Nanobody recognition of an actinomycete acetone carboxylase

The target is acetone carboxylase from Actinomycetes, possibly a single domain of it: MVEELAVQCSAKGCRAAAAWALEWNNPKLHAPDYRKTWLACDQHRETLGTFLELRGFLREVTEFHPTP

The starting nanobody, numbered sequentially rather than by an antibody scheme: QVKLQESGGGLVQPGGSLRLSCASSVPVFTFGYLGWYRQAPGKQRELVAGIDSGRRTLYADSVKGRFTISRDDAKNTVFLQMNSLTTEDTAVYYCNAATMKNDRMDEYWGQGTQVTVSS

Computed backbone of the complex, before any changes:
């Protein structure tokens, strides 16, 4: 039996629980109001955020609290 | 296998300059992001500077105006020019590269190069 864990960090190979949500948009691919979400653990919040911000993709960073 | 190798660290006096290099085993244009982080003893690793494939840059507030990141795609190398160094810049400096694959971030790190600012 496998439970789907949709709340893991978006860094490849990271299995840590997410604590942050990074909302982003690639202007060359997405409509201006479209949003994608990366989830980040505390360890990867800065590197995931910097990756998105430098490319002009980052729109919002919020605390993420997974629901039971 | 992606390998990143830093060089150019060393001992320098306050007010001095160093130029760090990071050589990549694969073409650097394949990464969406290249950057430098640093970690001083007993402190968390922190962003220093980043550069994307379109050459937009980002700097930590503590290094703005003193440090410059650049890249040379022909040499597969990213650089960090560090000027007006202070003892607070003493740290191990790490090269970081990242790309997006399958809707996740793949990232790679070098082993680090020591920078020591001391009179």
């Amino acid at each position: 039996m496998v439970e789907e864990l949709a709340v893991q960090c978006s860094a490849k190979g990271c299995r840590a629980a997410a604590a942050w949500a990074l909302e982003w948009n690639n202007p060359k691919l997405h409509a201006p109001d479209y949003r994608k979400t990366w989830l980040a653990c505390d360890q990867h919040r800065e590197t995931l955020g910097t990756f998105l911000e430098l490319r002009g993709f980052l729109r919002e960073v919020t605390e993420f609290h997974p629901t039971p | 296998q992606v390998k990143l190798q830093e060089s150019g660290g060393g001992l320098v006096q306050p007010g001095g300059s160093l130029r760090l290099s990071c050589a990549s085993s694969v073409p650097v244009f394949t990464f969406g992001y290249l950057g430098w982080y640093r970690q001083a003893p007993g402190k968390q690793r922190e962003l220093v500077a980043g550069i994307d494939s379109g050459r937009r840059t980002l700097y930590a507030d503590s290094v703005k105006g003193r440090f410059t990141i650049s890249r040379d795609d022909a040499k597969n190398t990213v650089f960090l020019q560090m000027n007006s160094l202070t003892t607070e810049d003493t740290a191990v400096y790490y090269c970081n590269a990242a790309t997006m694959k399958n809707d996740r971030m793949d990232e790679y790190w070098g082993q680090g190069t020591q920078v020591t600012v001391s009179s």

All structures and binding changes here are computed from modelled interfaces, not measured.

The first variant makes two swaps, I51P and D103E, in the starting template. Binder Ile51, in CDR2, grazes target Leu54, while Asp103, in CDR3, forms a salt bridge with target Lys36 and a backbone hydrogen bond to target Trp38. The pair is predicted to be deleterious. No reliable pose emerges; proline may distort CDR2, or the longer acid may fit poorly.

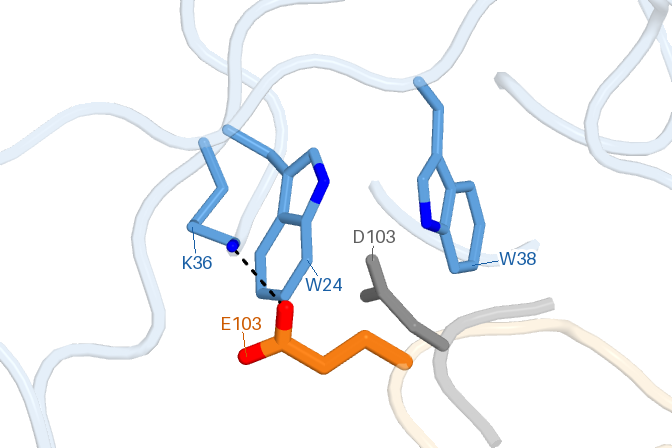
D103E beside target Trp24, Lys36 and Trp38, with the old side chain gray, the new one orange and target residues blue. In every panel, a dashed line is a polar contact in that particular model; the text follows the consensus of the predictions, so the two can differ.

E107R reverses the charge of a CDR3 glutamate that hydrogen-bonds to target His44. This variant scores far below the template. Its placement is uncertain, but a long, positive side chain probably suits this histidine's surroundings badly.

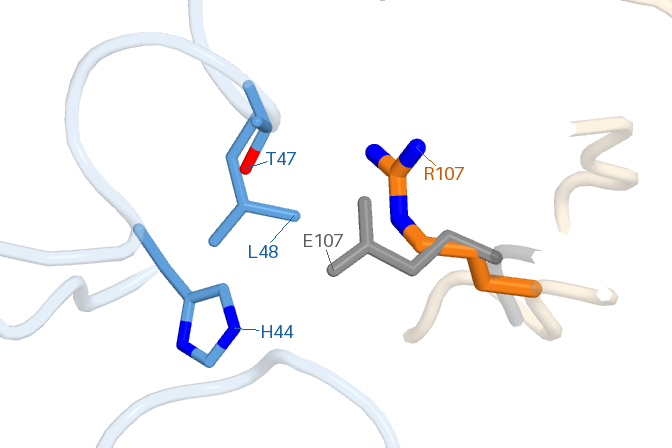
E107R with target His44, Thr47 and Leu48.

E107Q gives the same partner of target His44 an amide instead. The swap is predicted to be neutral and is not kept. Gln107 only brushes target His44 and Thr47, suggesting that neither the charge nor the hydrogen bond is essential.

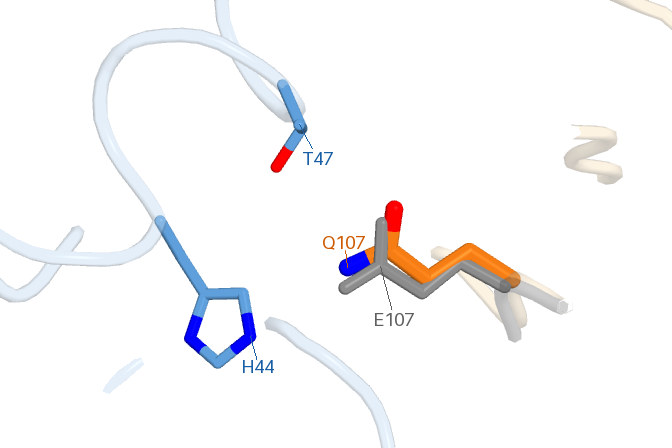
E107Q with target His44 and Thr47.

The next variant combines G32D, Y33V, G54Y and M100E. In CDR1, Gly32 skims target Phe51 and Arg55, and Tyr33 rests on target Thr50, Phe51 and Leu54. Binder Gly54 has no steady partner, and Met100 lies against target Trp24, Trp38 and Phe51. The result is a much better predicted binder and becomes the template.

Asp32 now packs against target Phe51 and Arg55, as does Val33, which also keeps target Leu54. Tyr54 grazes target Lys28, and Glu100 retains target Trp38 and Phe51. Binder Asp103 adds a hydrogen bond to target Trp38, and Arg104 settles against target Lys12. Closer packing and acids near the target's arginine plausibly help, though no single swap can be credited.

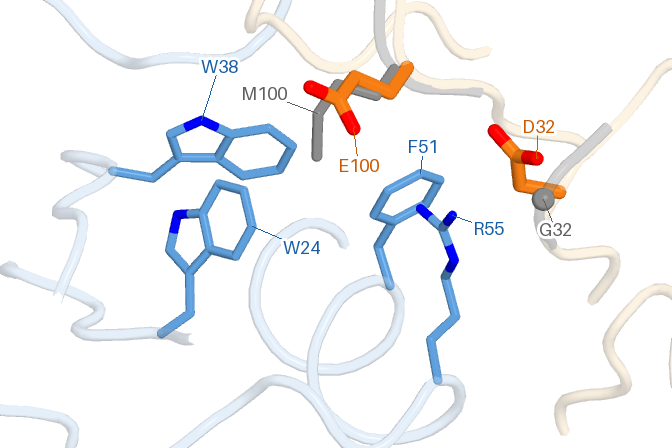
M100E and G32D with target Trp24, Trp38, Phe51 and Arg55.

G50A, I51T, R56L and L58D all fall in CDR2. Binder Gly50 and Ile51 lightly touch target Leu54, Arg56 leans on target Arg55, and Leu58 on target Glu53. The variant scores below the template. Ala50, Thr51 and Leu56 make only glancing contacts, and binder Arg104 leaves target Lys12. Asp58 puts a negative charge near target Glu53, so repulsion may contribute.

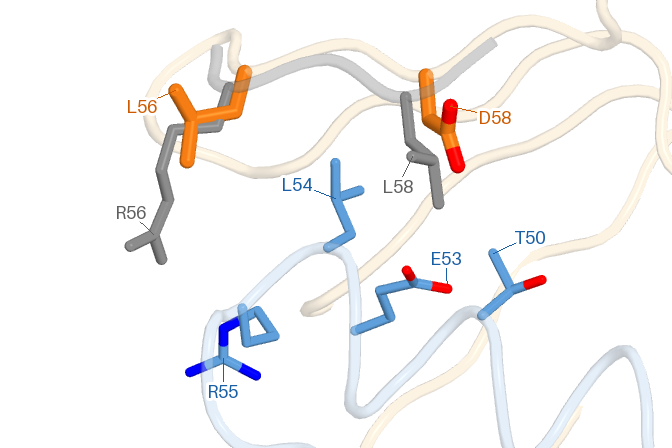
L58D and R56L with target Thr50, Glu53, Leu54 and Arg55.

V33I, Y54K, D103K and R104N come next. Binder Val33 sits on target Phe51, Leu54 and Arg55, Tyr54 near target Lys28, and Asp103 against target Lys36 and Trp38. Arg104 bonds to the backbone of target Cys9 and lies along target Ser10 and Lys12. The set is predicted to be strongly deleterious. Ile33 keeps its partners and Asn104 moves its bond to target Ser10. Lys103, however, loses the salt bridge, and Lys54 approaches target Lys28, so mismatched charge is a likely cause.

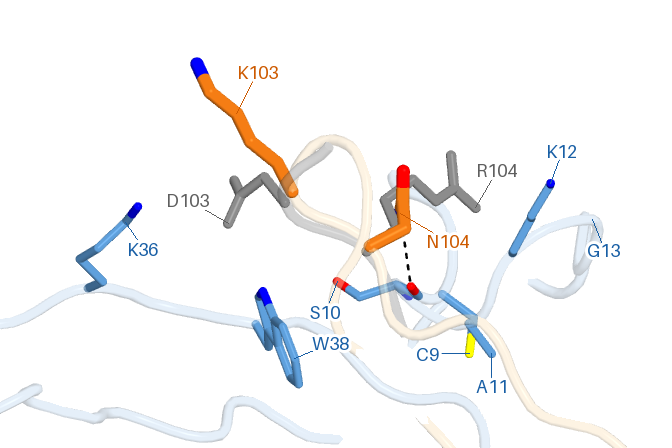
R104N and D103K with target residues Cys9 through Gly13, Lys36 and Trp38.

Another variant carries D32H, G50L, D106Y and E107D. In the template, Asp32 meets target Phe51 and Arg55, Gly50 grazes target Leu54, Asp106 pairs with target Lys12, and Glu107 hydrogen-bonds to target His44 and Thr47. It is a far poorer predicted binder. Without a dependable pose, removing acids beside basic target residues and adding bulk at position 50 both remain suspects.

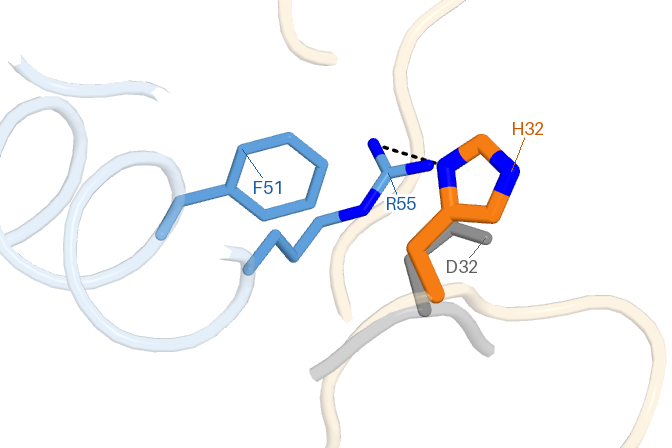
D32H with target Phe51 and Arg55.

Y54E, A98G, M105L and E107Q alter Tyr54 near target Lys28, Ala98 on target Phe51, Glu107 at target His44 and Thr47, and Met105. This methionine packs among target Trp38, Thr47, Leu48 and Phe51 while its backbone bonds to those of target Ser10 and Lys12. The combination is predicted to be neutral, and the template stays.

Leu105 reproduces the methionine's contacts, suggesting that another aliphatic side chain can serve. Gln107 keeps the bond to target Thr47, Glu54 and Gly98 barely reach the target, and binder Arg104 gains a bond to the backbone of target Cys14. Small gains and losses may cancel.

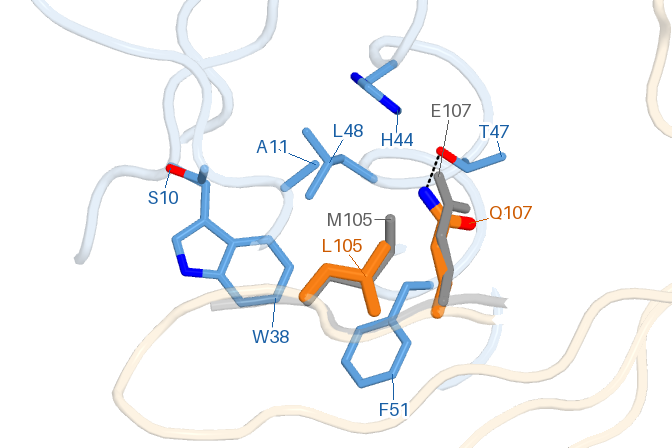
M105L and E107Q with target Ser10, Ala11, Trp38, His44, Thr47, Leu48 and Phe51.

I51Y, R56P, D103W and D106N replace CDR2 residues touching target Leu54 and Arg55, and the aspartates paired with target Lys36 and Lys12. The variant scores far below the template. No trustworthy pose results, but neither tryptophan nor asparagine can form a salt bridge, which may explain part of the loss.

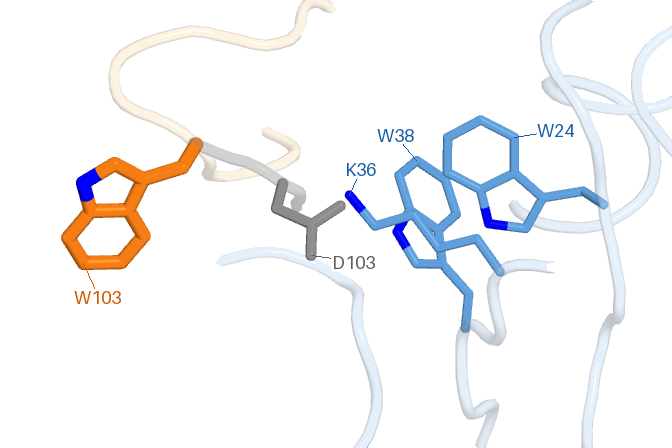
D103W, laid onto the template's pose, with target Trp24, Lys36 and Trp38.

I51V, A98V, D103I and R104Y change Ile51 by target Leu54, Ala98 on target Phe51, Asp103 at target Lys36 and Trp38, and Arg104 along the target's Cys9 loop. These swaps are predicted to be strongly deleterious. The binding mode is unresolved; CDR3 may suffer from trading charged groups for greasier ones.

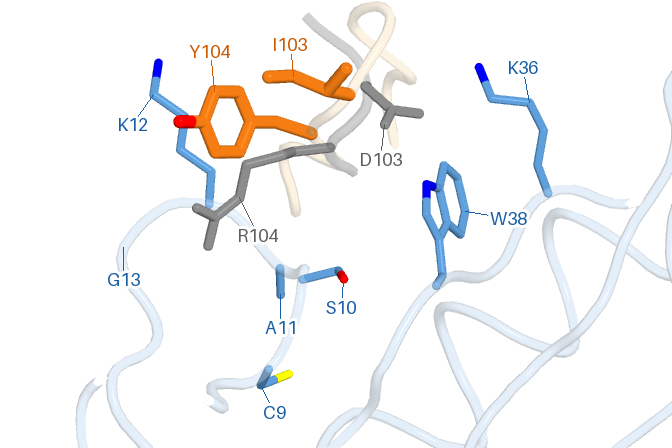
R104Y and D103I with target residues Cys9 through Gly13, Lys36 and Trp38.

V33L, G50F, D52A and M105D affect three binder residues touching target Leu54, plus the methionine nestled among target Trp38, Leu48 and Phe51. This is a much poorer predicted binder. The model cannot place it with confidence, though burying an aspartate in that hydrophobic site would probably be costly.

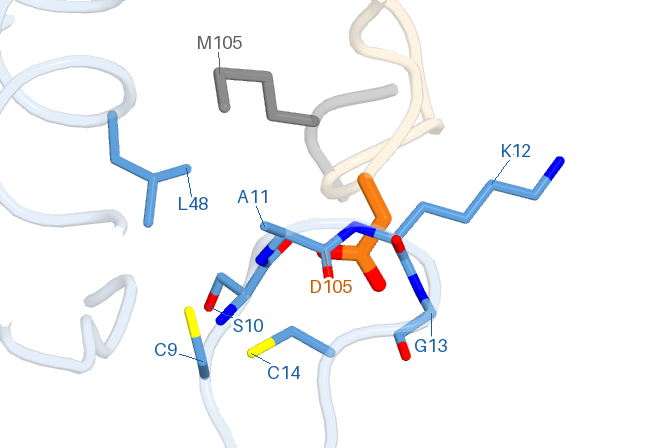
M105D, laid onto the template's pose, with target residues Cys9 through Cys14 and Leu48.

With Y54D, T57D, A98I and D103S, the old residues lightly touch target Lys28 and Leu54, pack on target Phe51, and engage target Lys36 and Trp38, respectively. The variant scores far below the template. Asp54 has no steady contact, Asp57 grazes target Leu54, and Ser103 merely brushes target Trp38. Ile98 reaches target Thr47, and binder Met105 gains target Ala11 but loses Trp38, while binder Val33 and Asp52 also lose packing. The missing salt bridge and a shift forced by the larger isoleucine could both contribute.

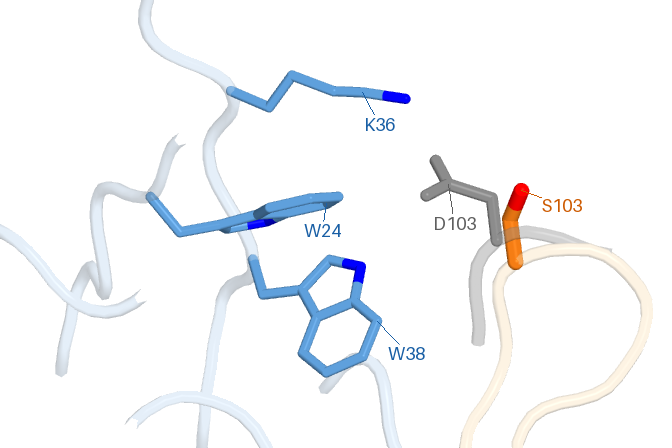
D103S with target Trp24, Lys36 and Trp38.

T99V and D106E modify CDR3, where Thr99 skims target Phe51 and Asp106 packs and pairs with target Lys12. Together they are predicted to be beneficial, and both enter the template. The new residues make the same contacts as the old, which leaves the gain unexplained.

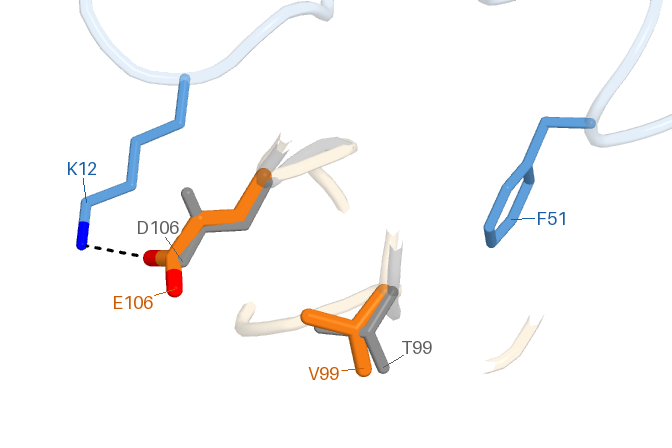
D106E and T99V with target Lys12 and Phe51.

G50I and E100F enlarge the glycine near target Leu54 and replace the glutamate lying on target Trp38 and Phe51. The variant is a far poorer predicted binder. No credible pose is found, and crowding at either position could be responsible.

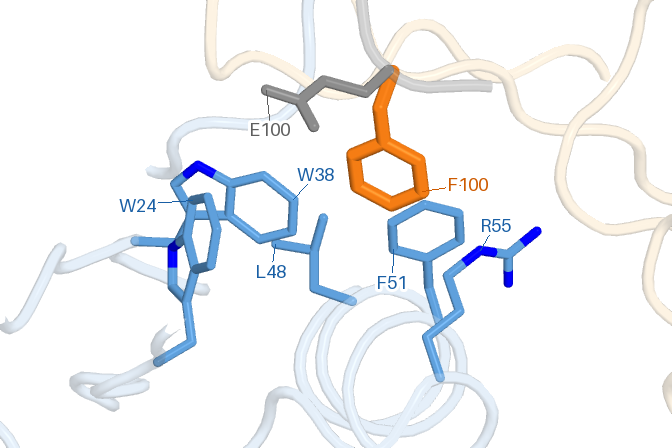
E100F with target Trp24, Trp38, Leu48, Phe51 and Arg55.

G50K, I51L, D52E and V99I involve three CDR2 residues in contact with target Leu54 and a valine grazing target Phe51. The group is predicted to be strongly deleterious. The pose is again uncertain. Every variant enlarging Gly50 has fared worse, hinting at limited room, although that swap never occurs alone.

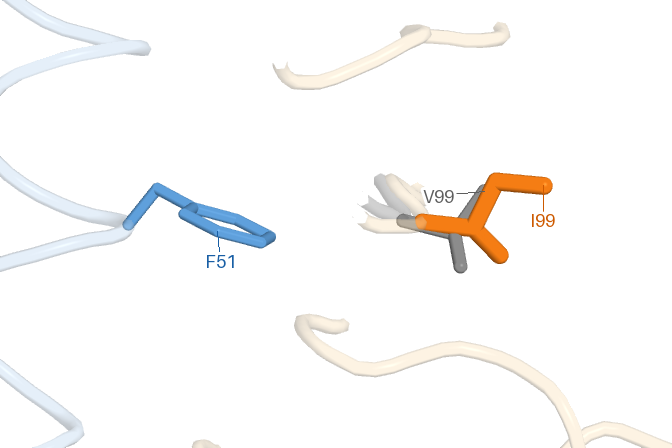
V99I, laid onto the template's pose, with target Phe51.

D103L by itself removes the acid that pairs with target Lys36 and hydrogen-bonds to target Trp38. It scores far below the template. Leu103 manages only a backbone bond to target Trp38, and binder Arg104 loses a bond to target Gln8. Since leucine is broadly similar in shape, the aspartate's carboxylate seems to be what matters.

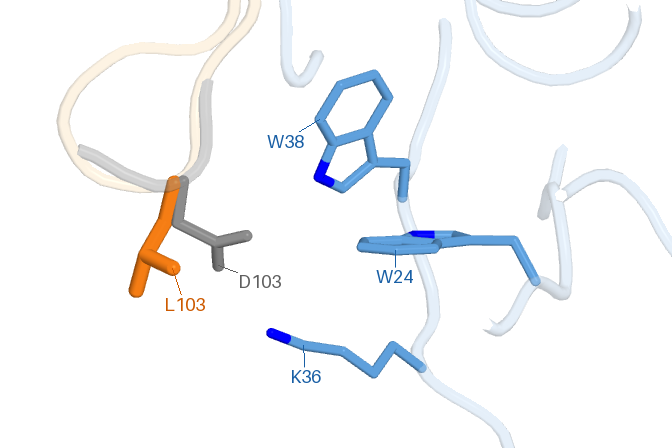
D103L with target Trp24, Lys36 and Trp38.

D52E, now alone, lengthens the CDR2 acid resting on target Leu54. It is predicted to be beneficial and joins the template. Glu52 keeps that contact, while binder Arg56 leaves target Arg55 and binder Glu100 forms a salt bridge with it. The gain may therefore be indirect, arising from better charge pairing around the target's arginine.

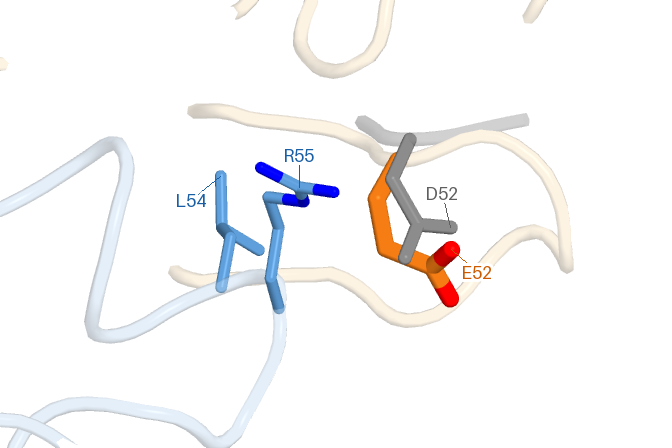
D52E with target Leu54 and Arg55.

The best design carries G32D, Y33V, D52E, G54Y, T99V, M100E and D106E, and is a far better predicted binder than the start, with a confidently modelled interface: QVKLQESGGGLVQPGGSLRLSCASSVPVFTFDVLGWYRQAPGKQRELVAGIESYRRTLYADSVKGRFTISRDDAKNTVFLQMNSLTTEDTAVYYCNAAVEKNDRMEEYWGQGTQVTVSS

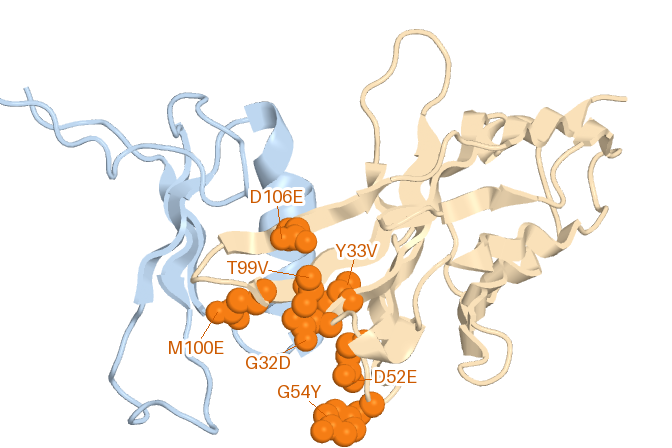
The final complex, with the target pale blue, the binder pale orange and side chains that differ from the start as orange spheres.

The predictions favor hydrophobic packing bordered by acids. Binder position 105 suits methionine or leucine among target Trp38, Leu48 and Phe51, with its backbone bonded to the target's Ser10 loop and Arg104 alongside. Val33, Ala98 and Leu58 cover the target helix bearing Phe51 and Leu54, supported by the unvaried framework residues Tyr37, Leu47 and Trp109 near target Glu46 and Thr47.

Among the acids, the clearest preferences are aspartate at binder position 103, facing target Lys36 and Trp38, and glutamate at 52. The best design also pairs Glu106 with target Lys12, and Asp32 and Glu100 with target Arg55. Position 107 accepts glutamate or glutamine. The predictions argue against arginine there and against replacing Asp103. Less directly, they disfavor bulk at 50, charge at 105, and like charges facing target Lys28 or Glu53.